Nanobody design against a DUF3192 domain-containing protein

The target was a DUF3192 domain-containing protein from Segatella buccae.

Target sequence: MSRFAREPVKLGMTKSEVVAKMGTPFRTDTYMEGEKHIDVLYYKENLRVGVTPYDVTTTLLFEDGILKSIKQDDKLLQENSVKVDIDKK

Starting nanobody, numbered sequentially rather than by an antibody scheme: QVQLQESGGGLVQAGGSLRLSCAASGTISNFLEDGWYRQAPGKQREWVAGITNGGVTTYADFVKGRFTISRDNAKNTVFLQMNSLKPEDTAVYYCNRAILTLFGLEEPWGKGTQVTVSS

The predicted pose of the binder on its target:
């Protein structure tokens, strides 16, 4: 039975600490930016609000093994779109 | 945190109309959608309508065409215009805001407002 990791991921954590809390990312990118080693870890979740599905990607950027930025992008997955009234002034 | 306050409920005859309001206060953060839900005595809470942070609206099949959700972003207030009310619409109506966090979704709720539709 997996433990639920409810402790927050914070800036300044190492990559191994983050993976221990968040698990295996579905994607990792590694490259150099100047002399810095950049790792980017991607985590994906599917969420539903009412009837609306959302795809949420959490992107964790590490510089020289240290977490420097956390970004979340939500994408609305509209399988049955509903018209918005555009004629309102 | 986000706090929600519903108002506008009351007693109305079948065929009548009510407009519910939901005033949101507190820190605005990443949220996905505002929604209206209802719960009749002895039943489970059910979704009624939703409006995304970008203004896209969705409706449950049983109320589509009679209810309209909208939001006034300047007043941080969500509305539910309910027309052609039926006794079956009698319920406590709740609004909620779905807030995206690193741990998933948080959905704070208002206290609800009673809507009673008499025959």
């Amino acid at each position: 039975m997996s433990r639920f990791a409810r402790e927050p991921v914070k800036l300044g954590m190492t990559k191994s600490e983050v993976v221990a809390k968040m698990g295996t990312p579905f994607r990792t990118d590694t490259y150099m930016e100047g002399e810095k080693h950049i790792d980017v870890l991607y985590y994906k979740e599917n969420l539903r609000v009412g009837v609306t599905p959302y795809d949420v990607t959490t992107t964790l950027l590490f510089e020289d093994g240290i977490l420097k930025s956390i970004k979340q992008d939500d994408k609305l997955l509209q399988e049955n779109s509903v018209k918005v009234d555009i004629d309102k002034k | 945190q986000v706090q929600l306050q519903e108002s506008g409920g009351g007693l109305v005859q079948a065929g009548g109309s009510l407009r519910l309001s939901c005033a949101a206060s507190g820190t605005i953060s990443n949220f996905l959608e505002d929604g209206w839900y209802r719960q009749a005595p002895g039943k489970q809470r059910e979704w009624v309508a939703g409006i995304t942070n970008g203004g896209v609206t969705t409706y449950a099949d049983f109320v589509k065409g009679r209810f309209t959700i909208s939001r006034d972003n300047a007043k941080n207030t969500v509305f539910l215009q309910m027309n052609s009310l039926k006794p079956e619409d009698t319920a406590v109506y709740y609004c909620n805001r779905a807030i995206l966090t690193l741990f998933g979704l948080e959905e704070p709720w208002g206290k609800g407002t009673q809507v009673t539709v008499s025959s």

All structures and changes in binding described here were computed, and none was measured.

The first variant, Leu32→Ile/Glu33→Ile in CDR1, was predicted to weaken binding. Leu32 had rested against the target's Tyr54 and Asp74, with a backbone hydrogen bond to Tyr54, while Glu33 had touched Val49 and hydrogen-bonded to the target's Thr52 and Tyr54. The variant could not be placed reliably. Isoleucine cannot make glutamate's side-chain hydrogen bonds, a plausible cost, but the mutations were not tested separately.

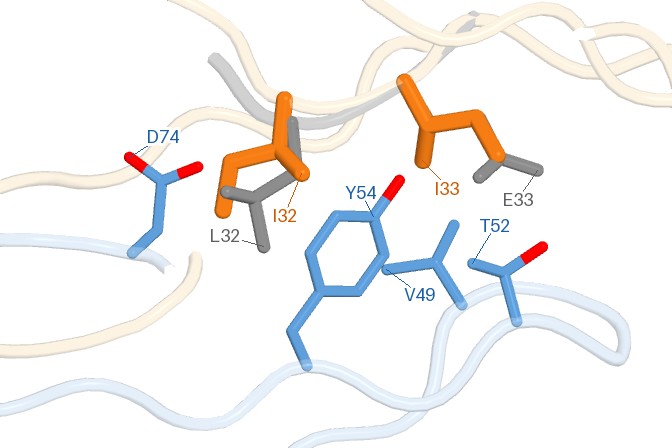
Leu32→Ile/Glu33→Ile overlaid on the earlier pose near target Val49, Thr52, Tyr54 and Asp74, with old side chains gray, new ones orange and target residues blue. In every panel, a dashed line is a polar contact in that particular model; a bond that most other predictions lack is treated as absent in the text.

Phe103→Tyr in CDR3 left predicted affinity essentially unchanged. Both rings lay against the target's Pro8, so the added hydroxyl seemed to offer little in this pose. The starting design remained the current lead.

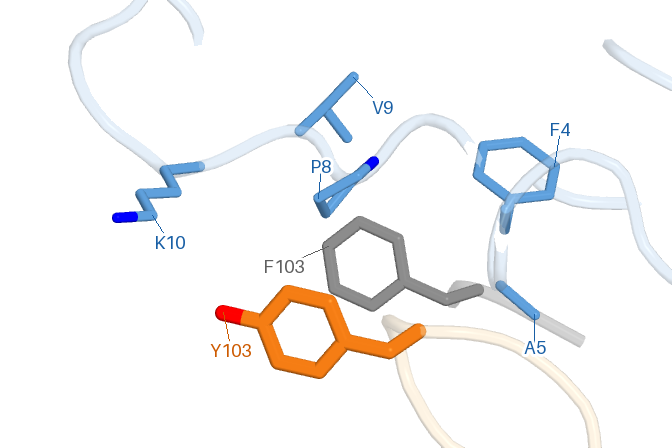
Phe103→Tyr near target Phe4, Pro8 and Val9, with the old binder overlaid on the new pose.

With Thr101→Ile in CDR3, predicted affinity increased. Position 101 kept its backbone hydrogen bond to the target's Gln72, but the pose shifted: the binder's Leu32 reached target Val49, and Gly104 gained a backbone hydrogen bond to target Glu45. The benefit therefore seemed to come from reseating the nanobody rather than from any contact of the new side chain. This variant became the current lead.

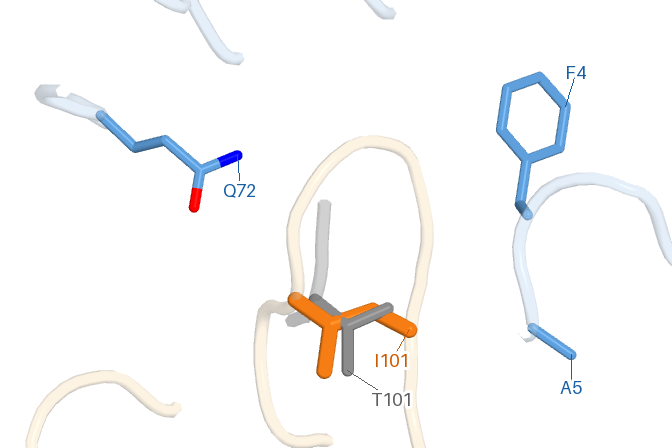
Thr101→Ile near target Phe4, Ala5 and Gln72.

Phe103→His/Gly104→Val was predicted to weaken binding. In the current lead, Phe103 sat against the target's Met22, Tyr43 and Glu45, and both CDR3 residues hydrogen-bonded to Glu45 through their backbones. No dependable binding mode emerged for the variant. A more polar ring may have suited Met22 less well, or valine may have restricted the loop.

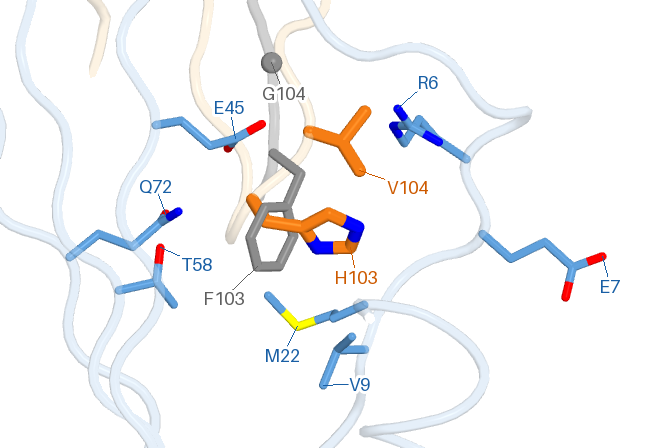
Phe103→His/Gly104→Val near target Val9, Met22, Glu45 and Gln72.

Ser29→Thr in CDR1 made no appreciable difference to predicted binding. Neither residue engaged the target consistently, although the pose moved and Ile101 lost its backbone hydrogen bond to target Gln72. The mutation was not kept.

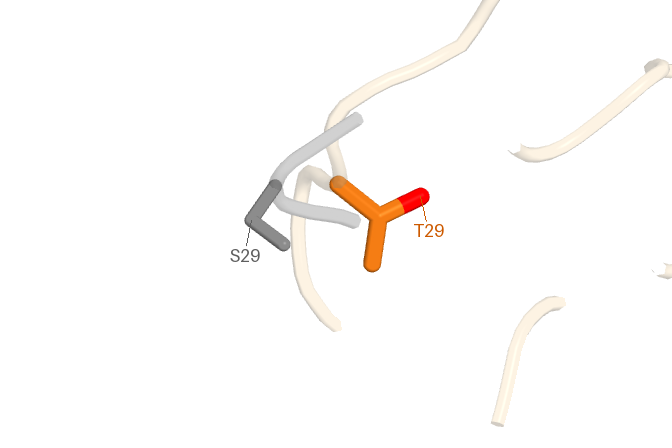
Ser29→Thr, with the old binder overlaid on the new pose and no target residue near enough to draw.

Predicted affinity decreased sharply with Leu32→Phe/Phe103→Tyr. Leu32 had fitted among the target's Val49, Tyr54 and Asp74, and Phe103 against Met22, Tyr43 and Glu45, but the variant's placement was uncertain. Since Tyr103 had been tolerated alone, crowding by Phe32 was the likelier cause, though that earlier comparison involved a different pose.

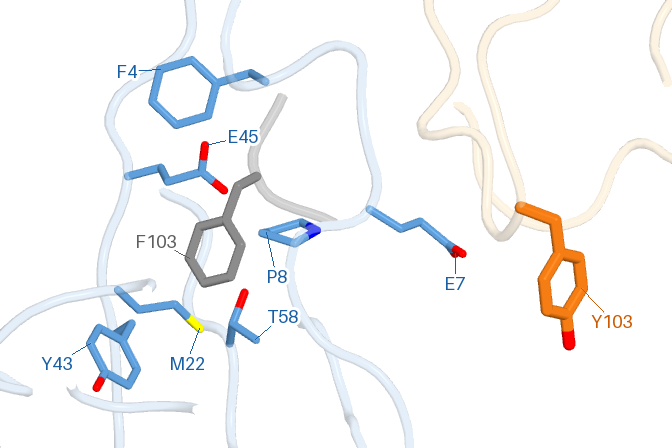
Phe103→Tyr from this variant, overlaid on the earlier pose near target Met22, Tyr43 and Glu45.

The CDR3 pair Ala98→Phe/Glu107→Gln was predicted to weaken binding. Ala98 had touched the target's Val49, whereas Glu107 had no lasting contact. The variant gave no trustworthy pose. A phenyl ring may have been too large for the space beside Val49, but an effect of removing the charge at 107 could not be excluded.

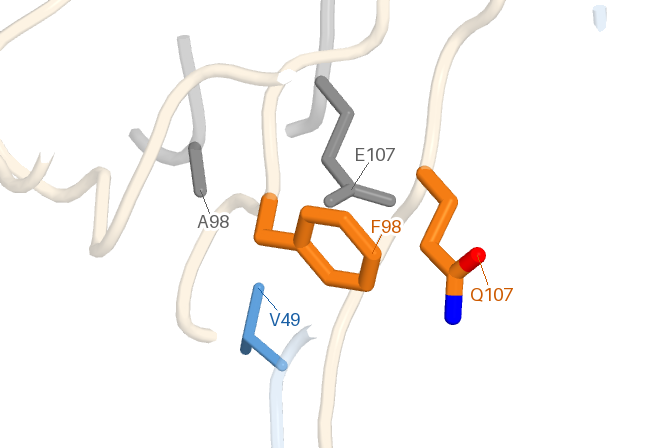
Ala98→Phe/Glu107→Gln with target Val49.

Thr52→Ile/Gly104→Tyr lowered predicted affinity. The binder's Thr52, in CDR2, had only grazed target Tyr54 and Leu76, and Gly104 had made its backbone hydrogen bond to Glu45. The variant could not be positioned with confidence. Losing Gly104 was a feature shared with an earlier weakened variant, although each carried a second mutation.

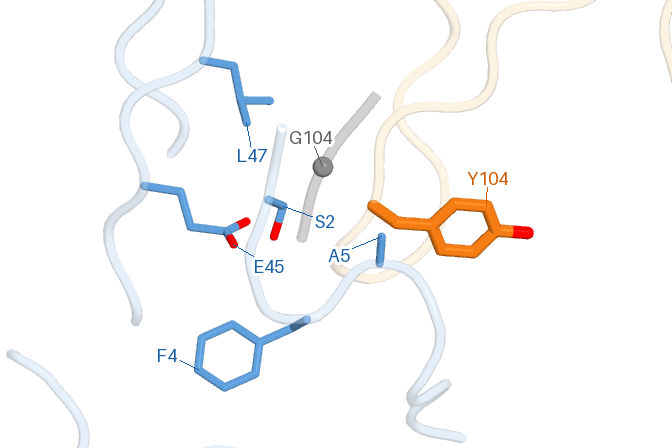
Gly104→Tyr near target Phe4, Glu45 and Leu47.

Asn30→Gln/Thr52→Ser was predicted to strengthen binding. Asn30 in CDR1 had made no persistent contact, but Gln30 hydrogen-bonded to the target's Asp74 and to the backbone of Gln72. Ser52 brushed Tyr54 and Leu76 much as threonine had. The contacts suggested that glutamine's extra methylene brought its amide within reach, though neither mutation was isolated. Both were carried into the current lead.

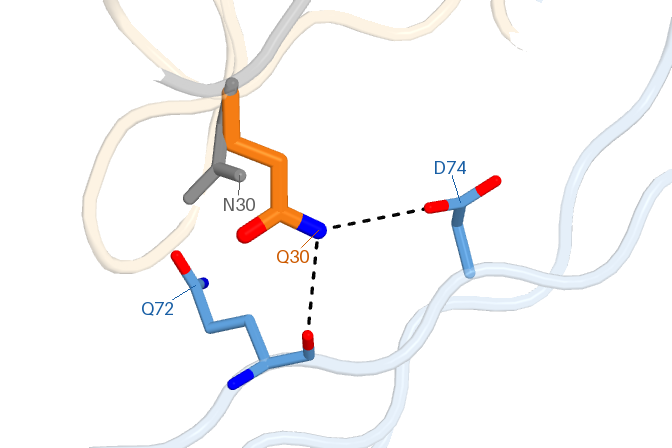
Asn30→Gln with target Gln72 and Asp74.

Gly104→Asp on its own decreased predicted affinity. The backbone hydrogen bond to target Glu45 disappeared, leaving only a glancing contact with Leu47. Repulsion from Glu45 may have contributed, but variants with valine or tyrosine here had also fared worse. An explanation fitting all of them was that the loop needed glycine's small size or backbone freedom.

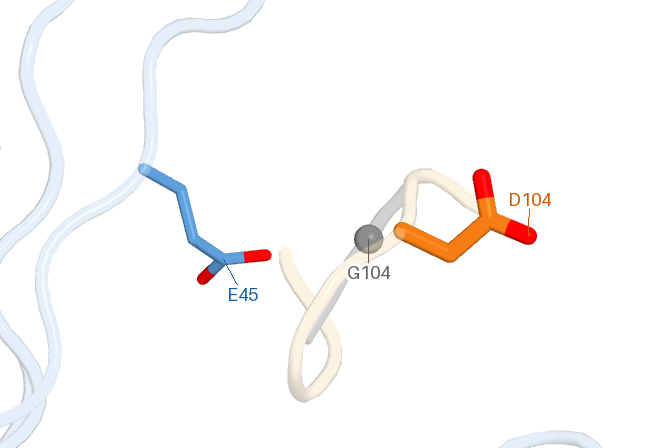
Gly104→Asp with target Glu45.

Predicted binding held steady with Ile101→Leu. Ile101 was by then only skimming the target's Gln72. Leu101 made a backbone hydrogen bond to it, but the binder's Gln30 lost its bond to Asp74, and these changes may have offset each other. The current lead kept isoleucine.

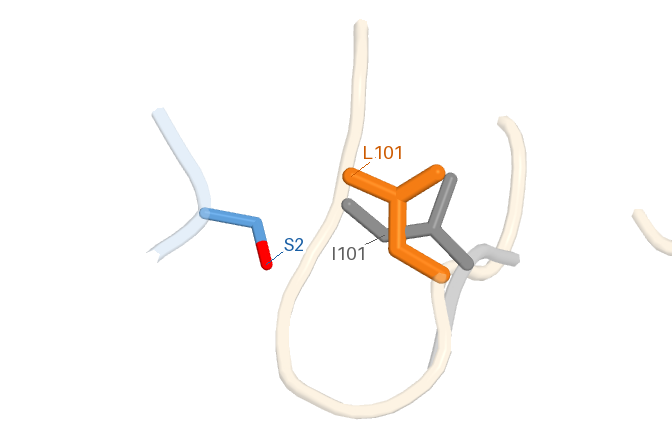
Ile101→Leu with target Ser2.

Val56→Tyr/Thr58→Gln in CDR2 also left predicted affinity about the same. Tyr56 preserved valine's contact with target Leu76 and extended to Gln78. Gln58 lay against target Val51 and hydrogen-bonded to target Thr52, which the original threonine had scarcely reached. The contacts did not explain the lack of benefit, and neither mutation was retained.

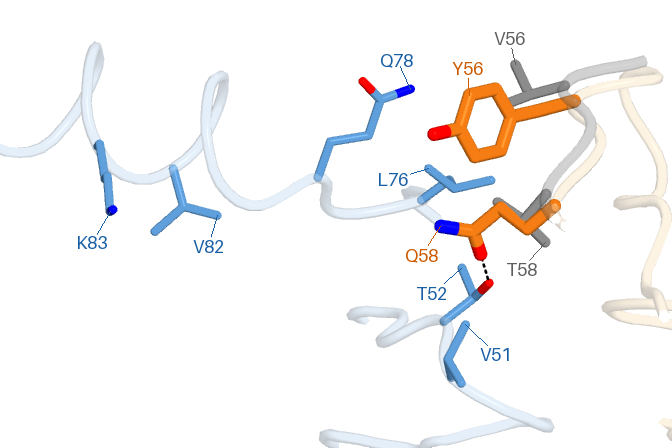
Val56→Tyr/Thr58→Gln near target Val51, Thr52, Leu76 and Gln78.

Ser52→Arg was predicted to weaken binding. Arginine traded serine's light contact with Tyr54 and Leu76 for a hydrogen bond to the target's Thr52, and the pose shifted. The binder's Thr58 gained contact with target Val51, but Leu32 left Val49, Gln30 lost its bond to the Gln72 backbone, and Asn53 lost its bond to Asp74. Accommodating the long side chain apparently cost more than it returned.

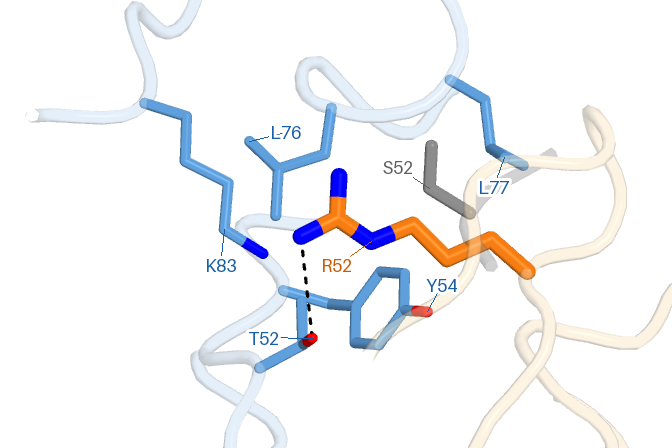
Ser52→Arg near target Thr52, Tyr54 and Leu76.

For Thr57→Ile/Ile99→Lys, predicted affinity decreased. Neither original residue had a stable target contact. Ile57 in CDR2 just reached the target's Val82 and Lys83, and Lys99 in CDR3 found no regular partner. The contacts offered no explanation for the loss.

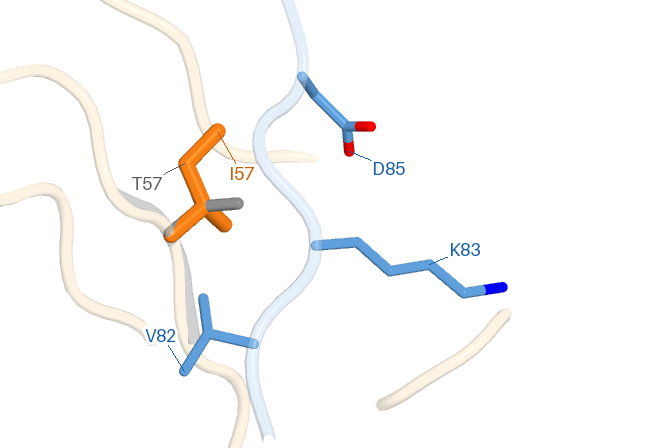
Thr57→Ile near target Val82, Lys83 and Asp85.

Leu102→Gly/Phe103→Tyr in CDR3 was predicted to strengthen binding. Leu102 had contacted the target's Val9, Thr58, Ile70 and Gln72, whereas Gly102 made a backbone hydrogen bond to Gln72. Phe103 had by then been resting only on Met22, and Tyr103 added Glu45. The binder's Ile101 gained contact with target Pro8 and a backbone-to-backbone hydrogen bond with Val9, while Gln30 lost its bond to Asp74. Removing the leucine may have let the loop settle closer. Tyr103 alone had been neutral, but in a different pose, so its share remained unknown. This variant became the current lead.

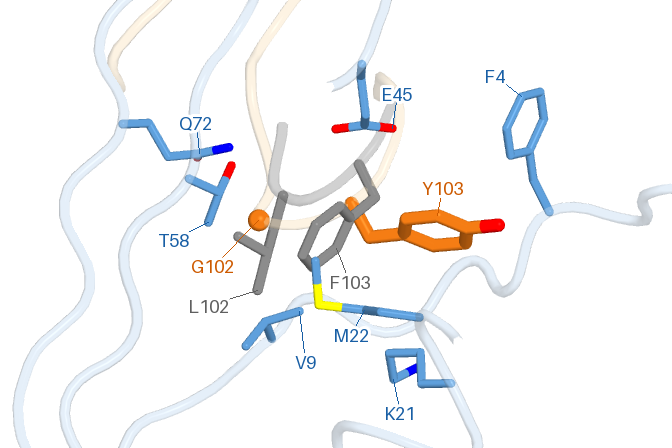
Leu102→Gly/Phe103→Tyr near target Val9, Met22, Glu45, Thr58 and Gln72.

Ser29→Thr, tried in this new background, again had no clear effect on predicted affinity. Neither side chain held a contact with the target, and serine was kept.

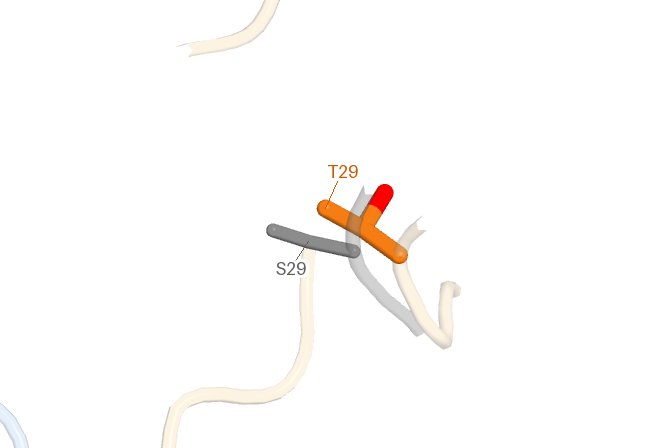
Ser29→Thr, with no target residue near enough to draw.

The best design overall carried Asn30→Gln/Thr52→Ser/Thr101→Ile/Leu102→Gly/Phe103→Tyr. It was predicted to bind far more strongly than the starting nanobody, although its modelled interface was only moderately certain.

Final sequence: QVQLQESGGGLVQAGGSLRLSCAASGTISQFLEDGWYRQAPGKQREWVAGISNGGVTTYADFVKGRFTISRDNAKNTVFLQMNSLKPEDTAVYYCNRAILIGYGLEEPWGKGTQVTVSS

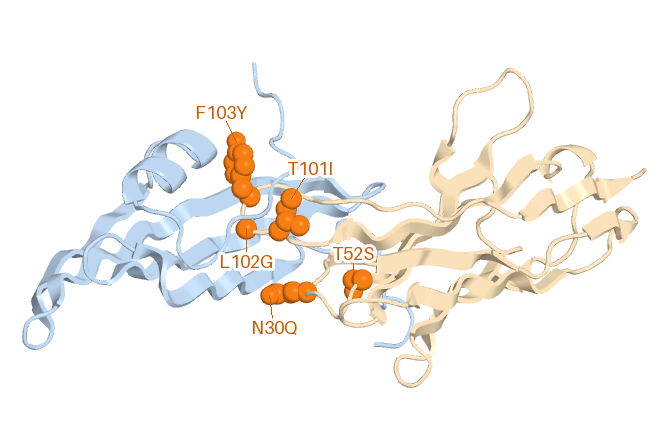
The final complex, with the target pale blue, the binder pale orange and side chains that differ from the start as orange spheres.

The predictions favored a binder that covered the target's largely hydrophobic patch of Leu47, Val49, Tyr54 and Val56 with modest aliphatic side chains. Leu32 was central, supported by Ala98, Leu100 and Leu105, while framework Trp47 covered target Gly50 and Val51. Around this patch they favored hydrogen-bonding side chains: Glu33 to target Tyr54, Gln30 to the Gln72 backbone and Asn53 to Asp74. In CDR3, the preferred arrangement was an aliphatic residue at 101 beside target Pro8, Tyr103 against Met22, and glycines at 102 and 104, with the loop's backbone bonding to target Val9, Gln72 and Glu45.

The predictions argued most directly against replacing Gly104 or putting arginine at binder position 52, where small serine or threonine was accommodated. Aromatic residues at 32 or 98 and the loss of Glu33 also looked unfavorable, though only in paired mutations. Threonine at 29 and larger residues at 56 and 58 brought no predicted gain, so added contacts mattered less than how the loops as a whole sat on the target.